Designing an antibody against a bacterial DUF507 family protein

A tyrosine in a loop is the only aromatic residue at this site on the target, a bacterial DUF507 family protein. Around it lie other loop residues and helices bearing leucines, arginines and a lysine.

The target sequence is: MRVPKGWISVLAKEIIKGLCEKKLVDLNKPEEEVVRSTDKLILDELMAEDIINKEVREMLSEYDTQIERGNLDYRRLFELTKRKLVRERDIIL

The starting antibody Fv is: VH: QVQLQQPGTDLVKPGASVKLSCKASGYISADDEMHWVKQRPGQGLEWIGNINPYNGNINQNEKFKNKATLTVDKSSSTAYMHLSSLTSEDSAVYYCAIYDGDDDYWGQGTTLTVSS VL: DIVMTQSQKFMSTSVGDRVSVTCKASQNIMGFIAWYQQKPGQSPKALIYSSNTRTSGVPDRFTGSGSGTDFTLTISDVQSEDLTEYFCEQQLMTPYTFGGGTKLEIK

Numbering runs sequentially along each chain. All structures and binding effects here are computed estimates that only experiments could confirm.

At the start, the light chain packs against target Y63 and nearby leucines, while heavy D31 forms a salt bridge with target R75. Each variant is built on the current lead, initially this design, and compared with it.

Q: Is the light T94Y variant predicted to bind less well than the current lead?

A: No, it is predicted to bind better, and becomes the lead. This CDR-L3 position keeps its backbone-to-backbone hydrogen bond and packing with target N71. Tyrosine gives up threonine's other hydrogen bonds there but reaches target L72, suggesting that wider packing outweighs them. Elsewhere, light F32 gains contact with target L60, and light M30 leaves target M59.

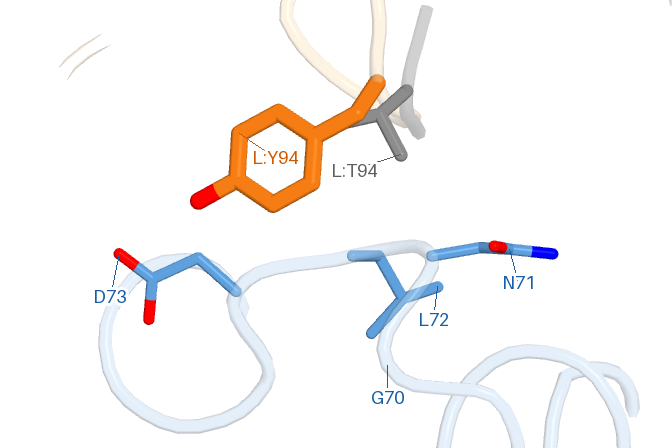
Light T94Y near target N71 and L72, with the old side chain gray, the new one orange and target residues blue. In every panel, a dashed line is a polar contact in that particular model; the text counts only contacts that most of the models share.

Q: Does heavy D102E do anything to predicted binding?

A: Not really, so the lead stays. In CDR-H3, the aspartate only grazes target R83, and the longer glutamate finds no steady partner. Light M30 regains target M59, while light Q91 loses its hydrogen bond to target R76.

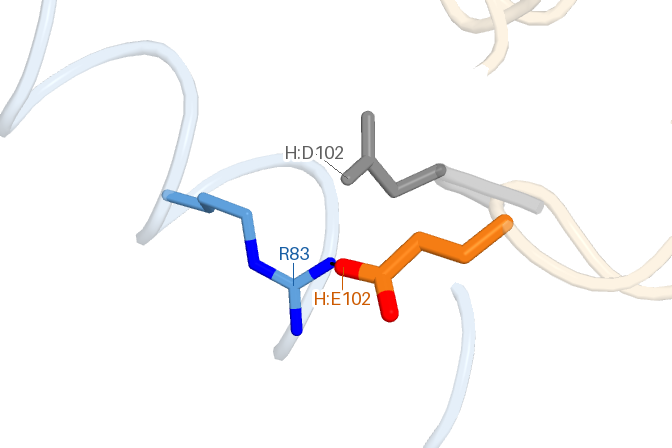
Heavy D102E beside target R83.

Q: How does light Y94N change modelled binding?

A: It erodes modelled binding severely and is discarded. No reliable pose emerges, so the new contacts are unknown. A small, polar asparagine probably cannot replace the ring's packing on target N71 and L72.

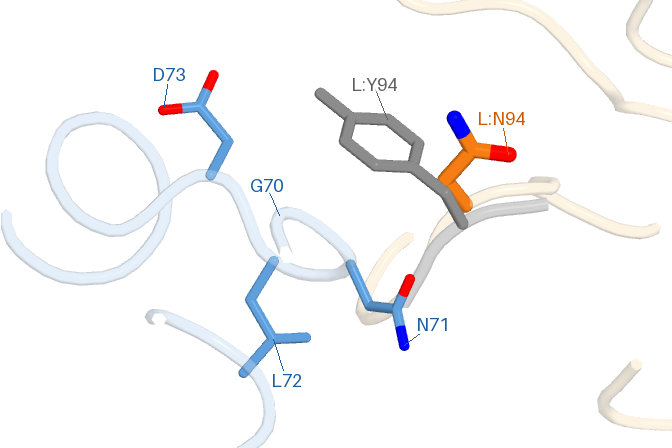
Light Y94N by the target loop from G70 to D73.

Q: True or false: light L92V strengthens predicted binding.

A: False; predicted binding gets far weaker, and leucine stays. This CDR-L3 residue packs against target Y63 in the lead, whereas the variant cannot be placed with confidence. Valine is also hydrophobic, but it is shorter and branches nearer the backbone, so reach or shape may matter here.

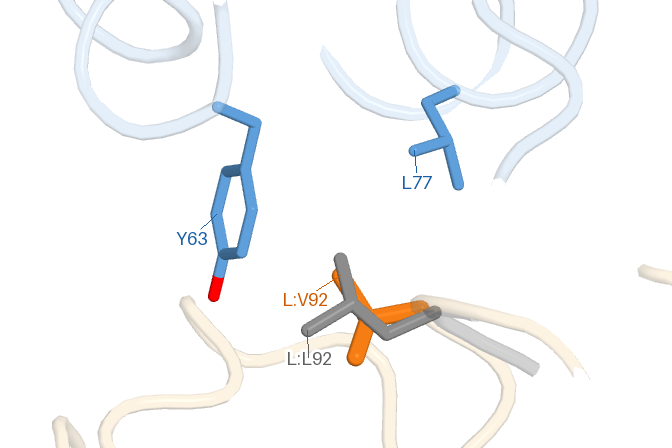
Light L92V with target Y63 and L77.

Q: Could you please tell me whether light F32A loses or gains predicted affinity?

A: It loses a great deal of predicted affinity and is dropped. The CDR-L1 phenylalanine rests on target L60, L77 and L80. With alanine there is no trustworthy pose, plausibly because a methyl group cannot cover this hydrophobic patch.

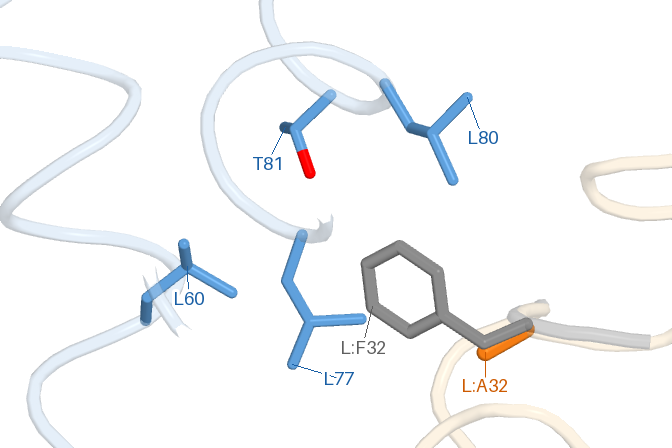
Light F32A laid onto the earlier design's pose, with target L60, L77, L80 and T81.

Q: Is the light M93L variant expected to bind less well than the current lead?

A: No, it is expected to bind better, and is carried forward. Methionine at this CDR-L3 position packs on target Y63, Q66 and L72; leucine keeps Q66 and L72 but leaves Y63. The contacts alone do not explain the gain, though a less flexible side chain may settle more easily.

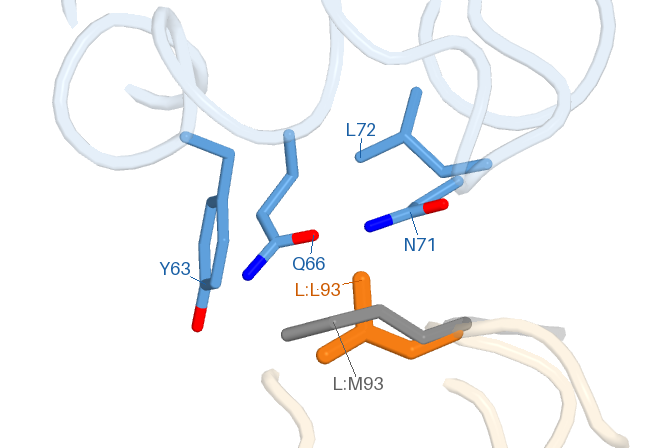
Light M93L among target Y63, Q66, N71 and L72.

Q: Does heavy D31E affect predicted binding at all?

A: Not appreciably, and aspartate stays. Both side chains pack on target R75 from CDR-H1, but glutamate loses the salt bridge. That charge pair seems to contribute little.

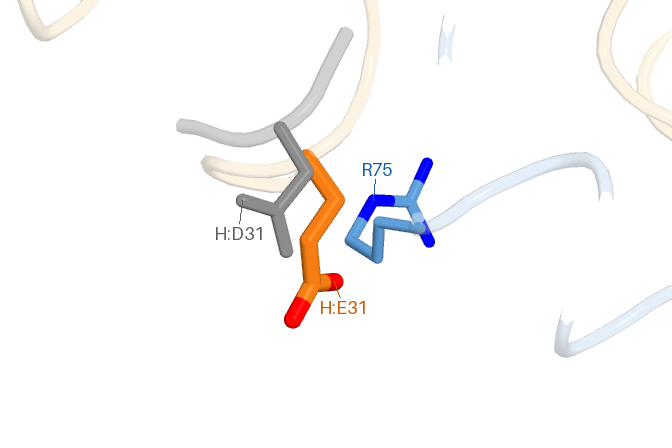
Heavy D31E next to target R75.

Q: Briefly, what does heavy D100E do to computed binding?

A: It leaves computed binding about as it is, and is not kept. This CDR-H3 aspartate has no steady contact with the target, and glutamate merely brushes target R83, apparently too lightly to matter.

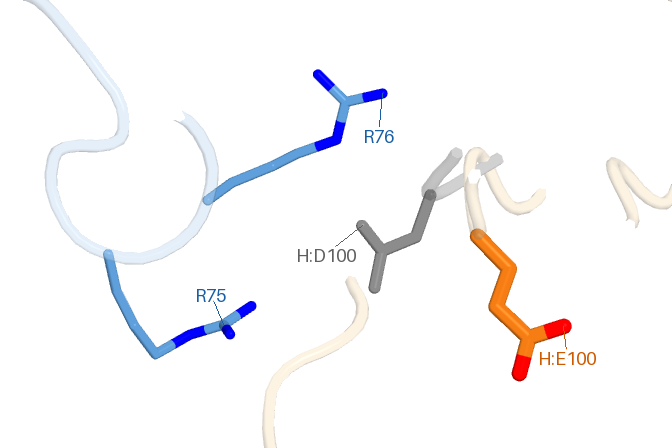
Heavy D100E with target R75 and R76.

Q: True or false: heavy D102E strengthens predicted binding now that the lead carries light M93L.

A: False; predicted binding is essentially unchanged, as is the lead. This time, glutamate turns a glancing contact with target R83 into a salt bridge, and heavy Y99 gains a backbone hydrogen bond to target R76. The bridge may repay little more than the cost of pulling its charges from water.

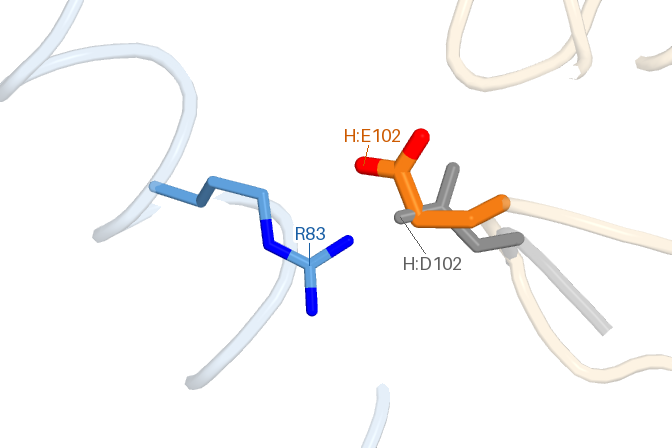
Heavy D102E and target R83.

Q: Would you kindly say whether light G31F loses or gains predicted affinity?

A: It gains predicted affinity and becomes the lead. Glycine at this CDR-L1 position makes no steady contact, whereas phenylalanine packs on target T81 and K84. Threonine's methyl group and lysine's hydrocarbon stem offer nonpolar surface, which the ring probably exploits. A hydrogen bond to target K84 also passes from light S51 to light N52.

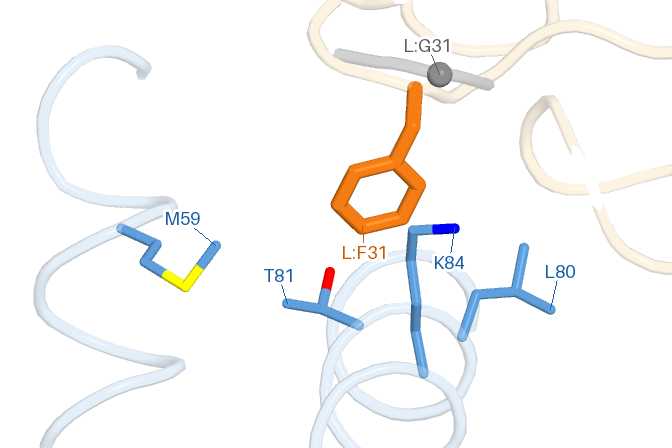
Light G31F with target M59, L80, T81 and K84.

Q: Does the light M30Q variant bind less well than the current lead in the predictions?

A: No, it is predicted to bind about as well, and methionine stays. From CDR-L1, methionine packs on target M59, L60 and Y63. Glutamine keeps the Y63 packing and hydrogen-bonds to target E62, Y63 and the M59 backbone. The polar gains appear to offset the lost packing.

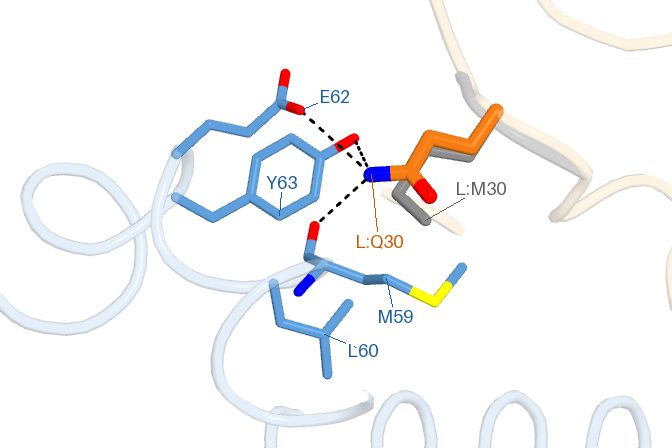
Light M30Q near target M59, L60, E62 and Y63.

Q: With light G31F in place, does heavy D102E do anything to modelled binding?

A: Not really, and the lead stands. Aspartate skims target R83, while glutamate skims both R83 and R87. The earlier salt bridge does not recur, which suggests a loose pairing.

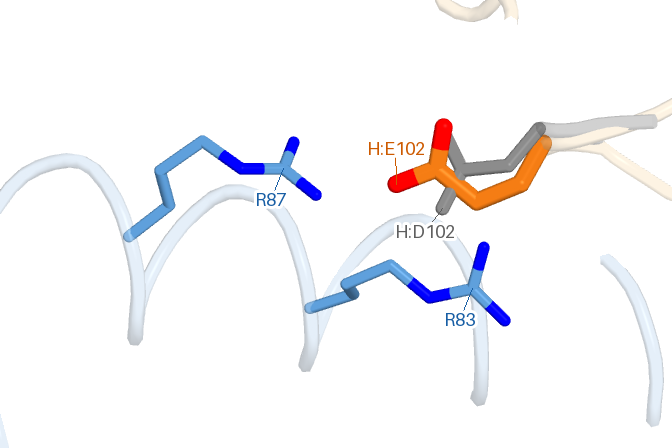
Heavy D102E with target R83 and R87.

Q: In short, how does light Q91R change predicted binding?

A: It leaves predicted binding much the same and is set aside. The CDR-L3 glutamine hydrogen-bonds to target R76; arginine loses that bond and only brushes target L77. Bringing a positive charge toward R76 might seem costly, and the contacts do not explain why it is tolerated.

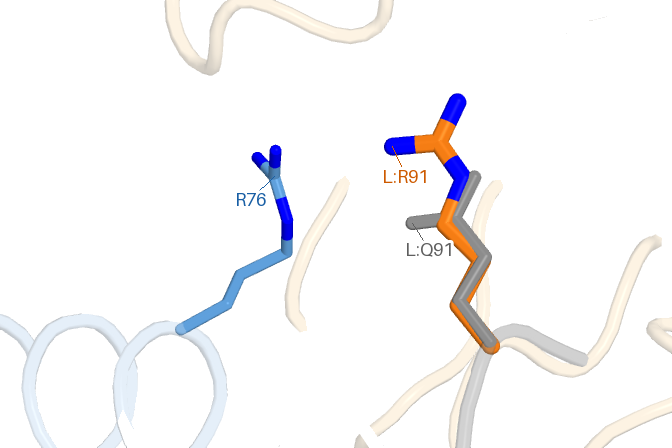
Light Q91R beside target R76.

Q: True or false: heavy D100G strengthens computed binding.

A: False; computed binding hardly moves, so aspartate stays. Neither residue contacts the target steadily. Together with the glutamate result, this suggests that the side chain here does little for the interface.

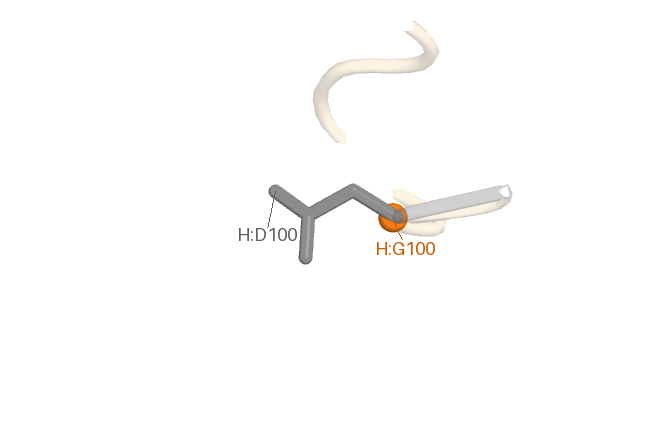
Heavy D100G, with no target residue close enough to be drawn.

Q: I'd be grateful to know whether heavy E33Y loses or gains predicted affinity.

A: It is predicted to do neither, and is not adopted. The CDR-H1 glutamate sits near target D73, a like charge. Tyrosine removes that pairing but scarcely touches D73. Meanwhile, light Q91 gains a backbone hydrogen bond to target R76, and light Y49, in the framework, loses its hydrogen bond to target R83. Either the repulsion is mild or these changes cancel.

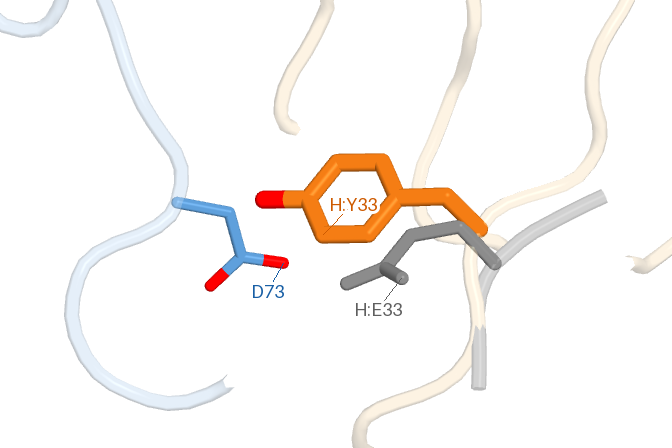
Heavy E33Y near target D73.

Q: Is the light Y94G variant predicted to bind less well than the current lead?

A: Yes, it is predicted to bind far less well, and tyrosine stays. Glycine loses the backbone hydrogen bond and packing with target N71 and only grazes target L72. Light Y96 now packs on L72, but light L93 leaves it, and light Q91 loses its bond to target R76. A side chain that packs here, as tyrosine and threonine do, may steady CDR-L3 against the target loop.

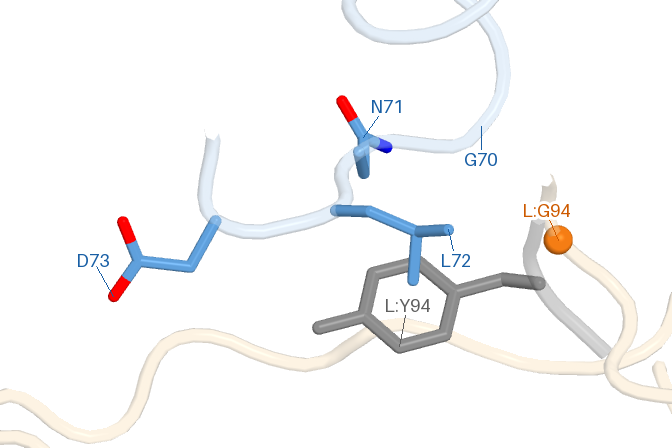
Light Y94G by target G70, N71, L72 and D73.

Q: Does heavy D102G do anything to predicted binding?

A: Not really, so the lead is retained. Glycine, like aspartate, makes only marginal contact with target R83. Since both lengthening and removing the acid are neutral, its charge appears dispensable.

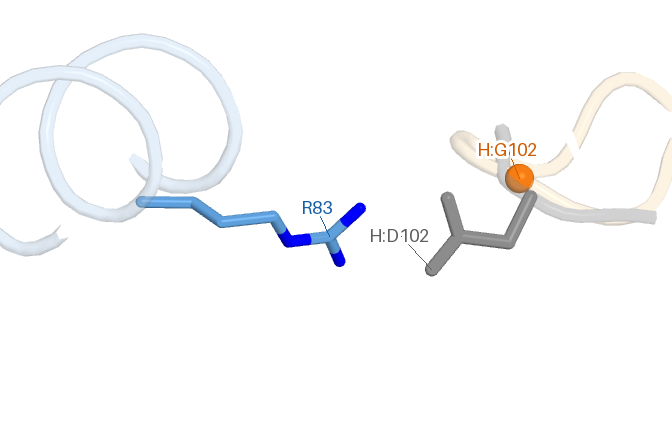
Heavy D102G beside target R83.

The best design overall carries light G31F+M93L+T94Y and an unchanged heavy chain. It is predicted to bind far better than the start, with moderate confidence in the modelled interface.

Its sequence is: VH: QVQLQQPGTDLVKPGASVKLSCKASGYISADDEMHWVKQRPGQGLEWIGNINPYNGNINQNEKFKNKATLTVDKSSSTAYMHLSSLTSEDSAVYYCAIYDGDDDYWGQGTTLTVSS VL: DIVMTQSQKFMSTSVGDRVSVTCKASQNIMFFIAWYQQKPGQSPKALIYSSNTRTSGVPDRFTGSGSGTDFTLTISDVQSEDLTEYFCEQQLLYPYTFGGGTKLEIK

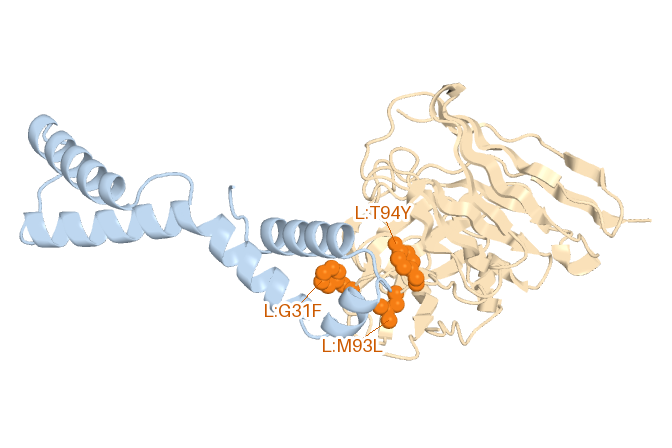
The final complex, with the target pale blue, the binder pale orange and side chains that differ from the start as orange spheres.

For this target, the predictions favor close packing by light CDR-L1 and CDR-L3. They favor phenylalanine at light 32 over target L60, L77 and L80, and another at light 31 against target T81 and K84. In CDR-L3, they favor leucine at light 92 against target Y63, leucine at light 93 against target Q66 and L72, and tyrosine at light 94 against target N71 and L72, with its backbone bonded to N71.

Light 30 and 91 tolerate the alternatives tried, and the substitutions at heavy 31, 33, 100 and 102 bring no predicted gain, even when a salt bridge forms. Above all, the predictions argue against shrinking the packing side chains at light 32, 92 and 94, even by a step as small as leucine to valine.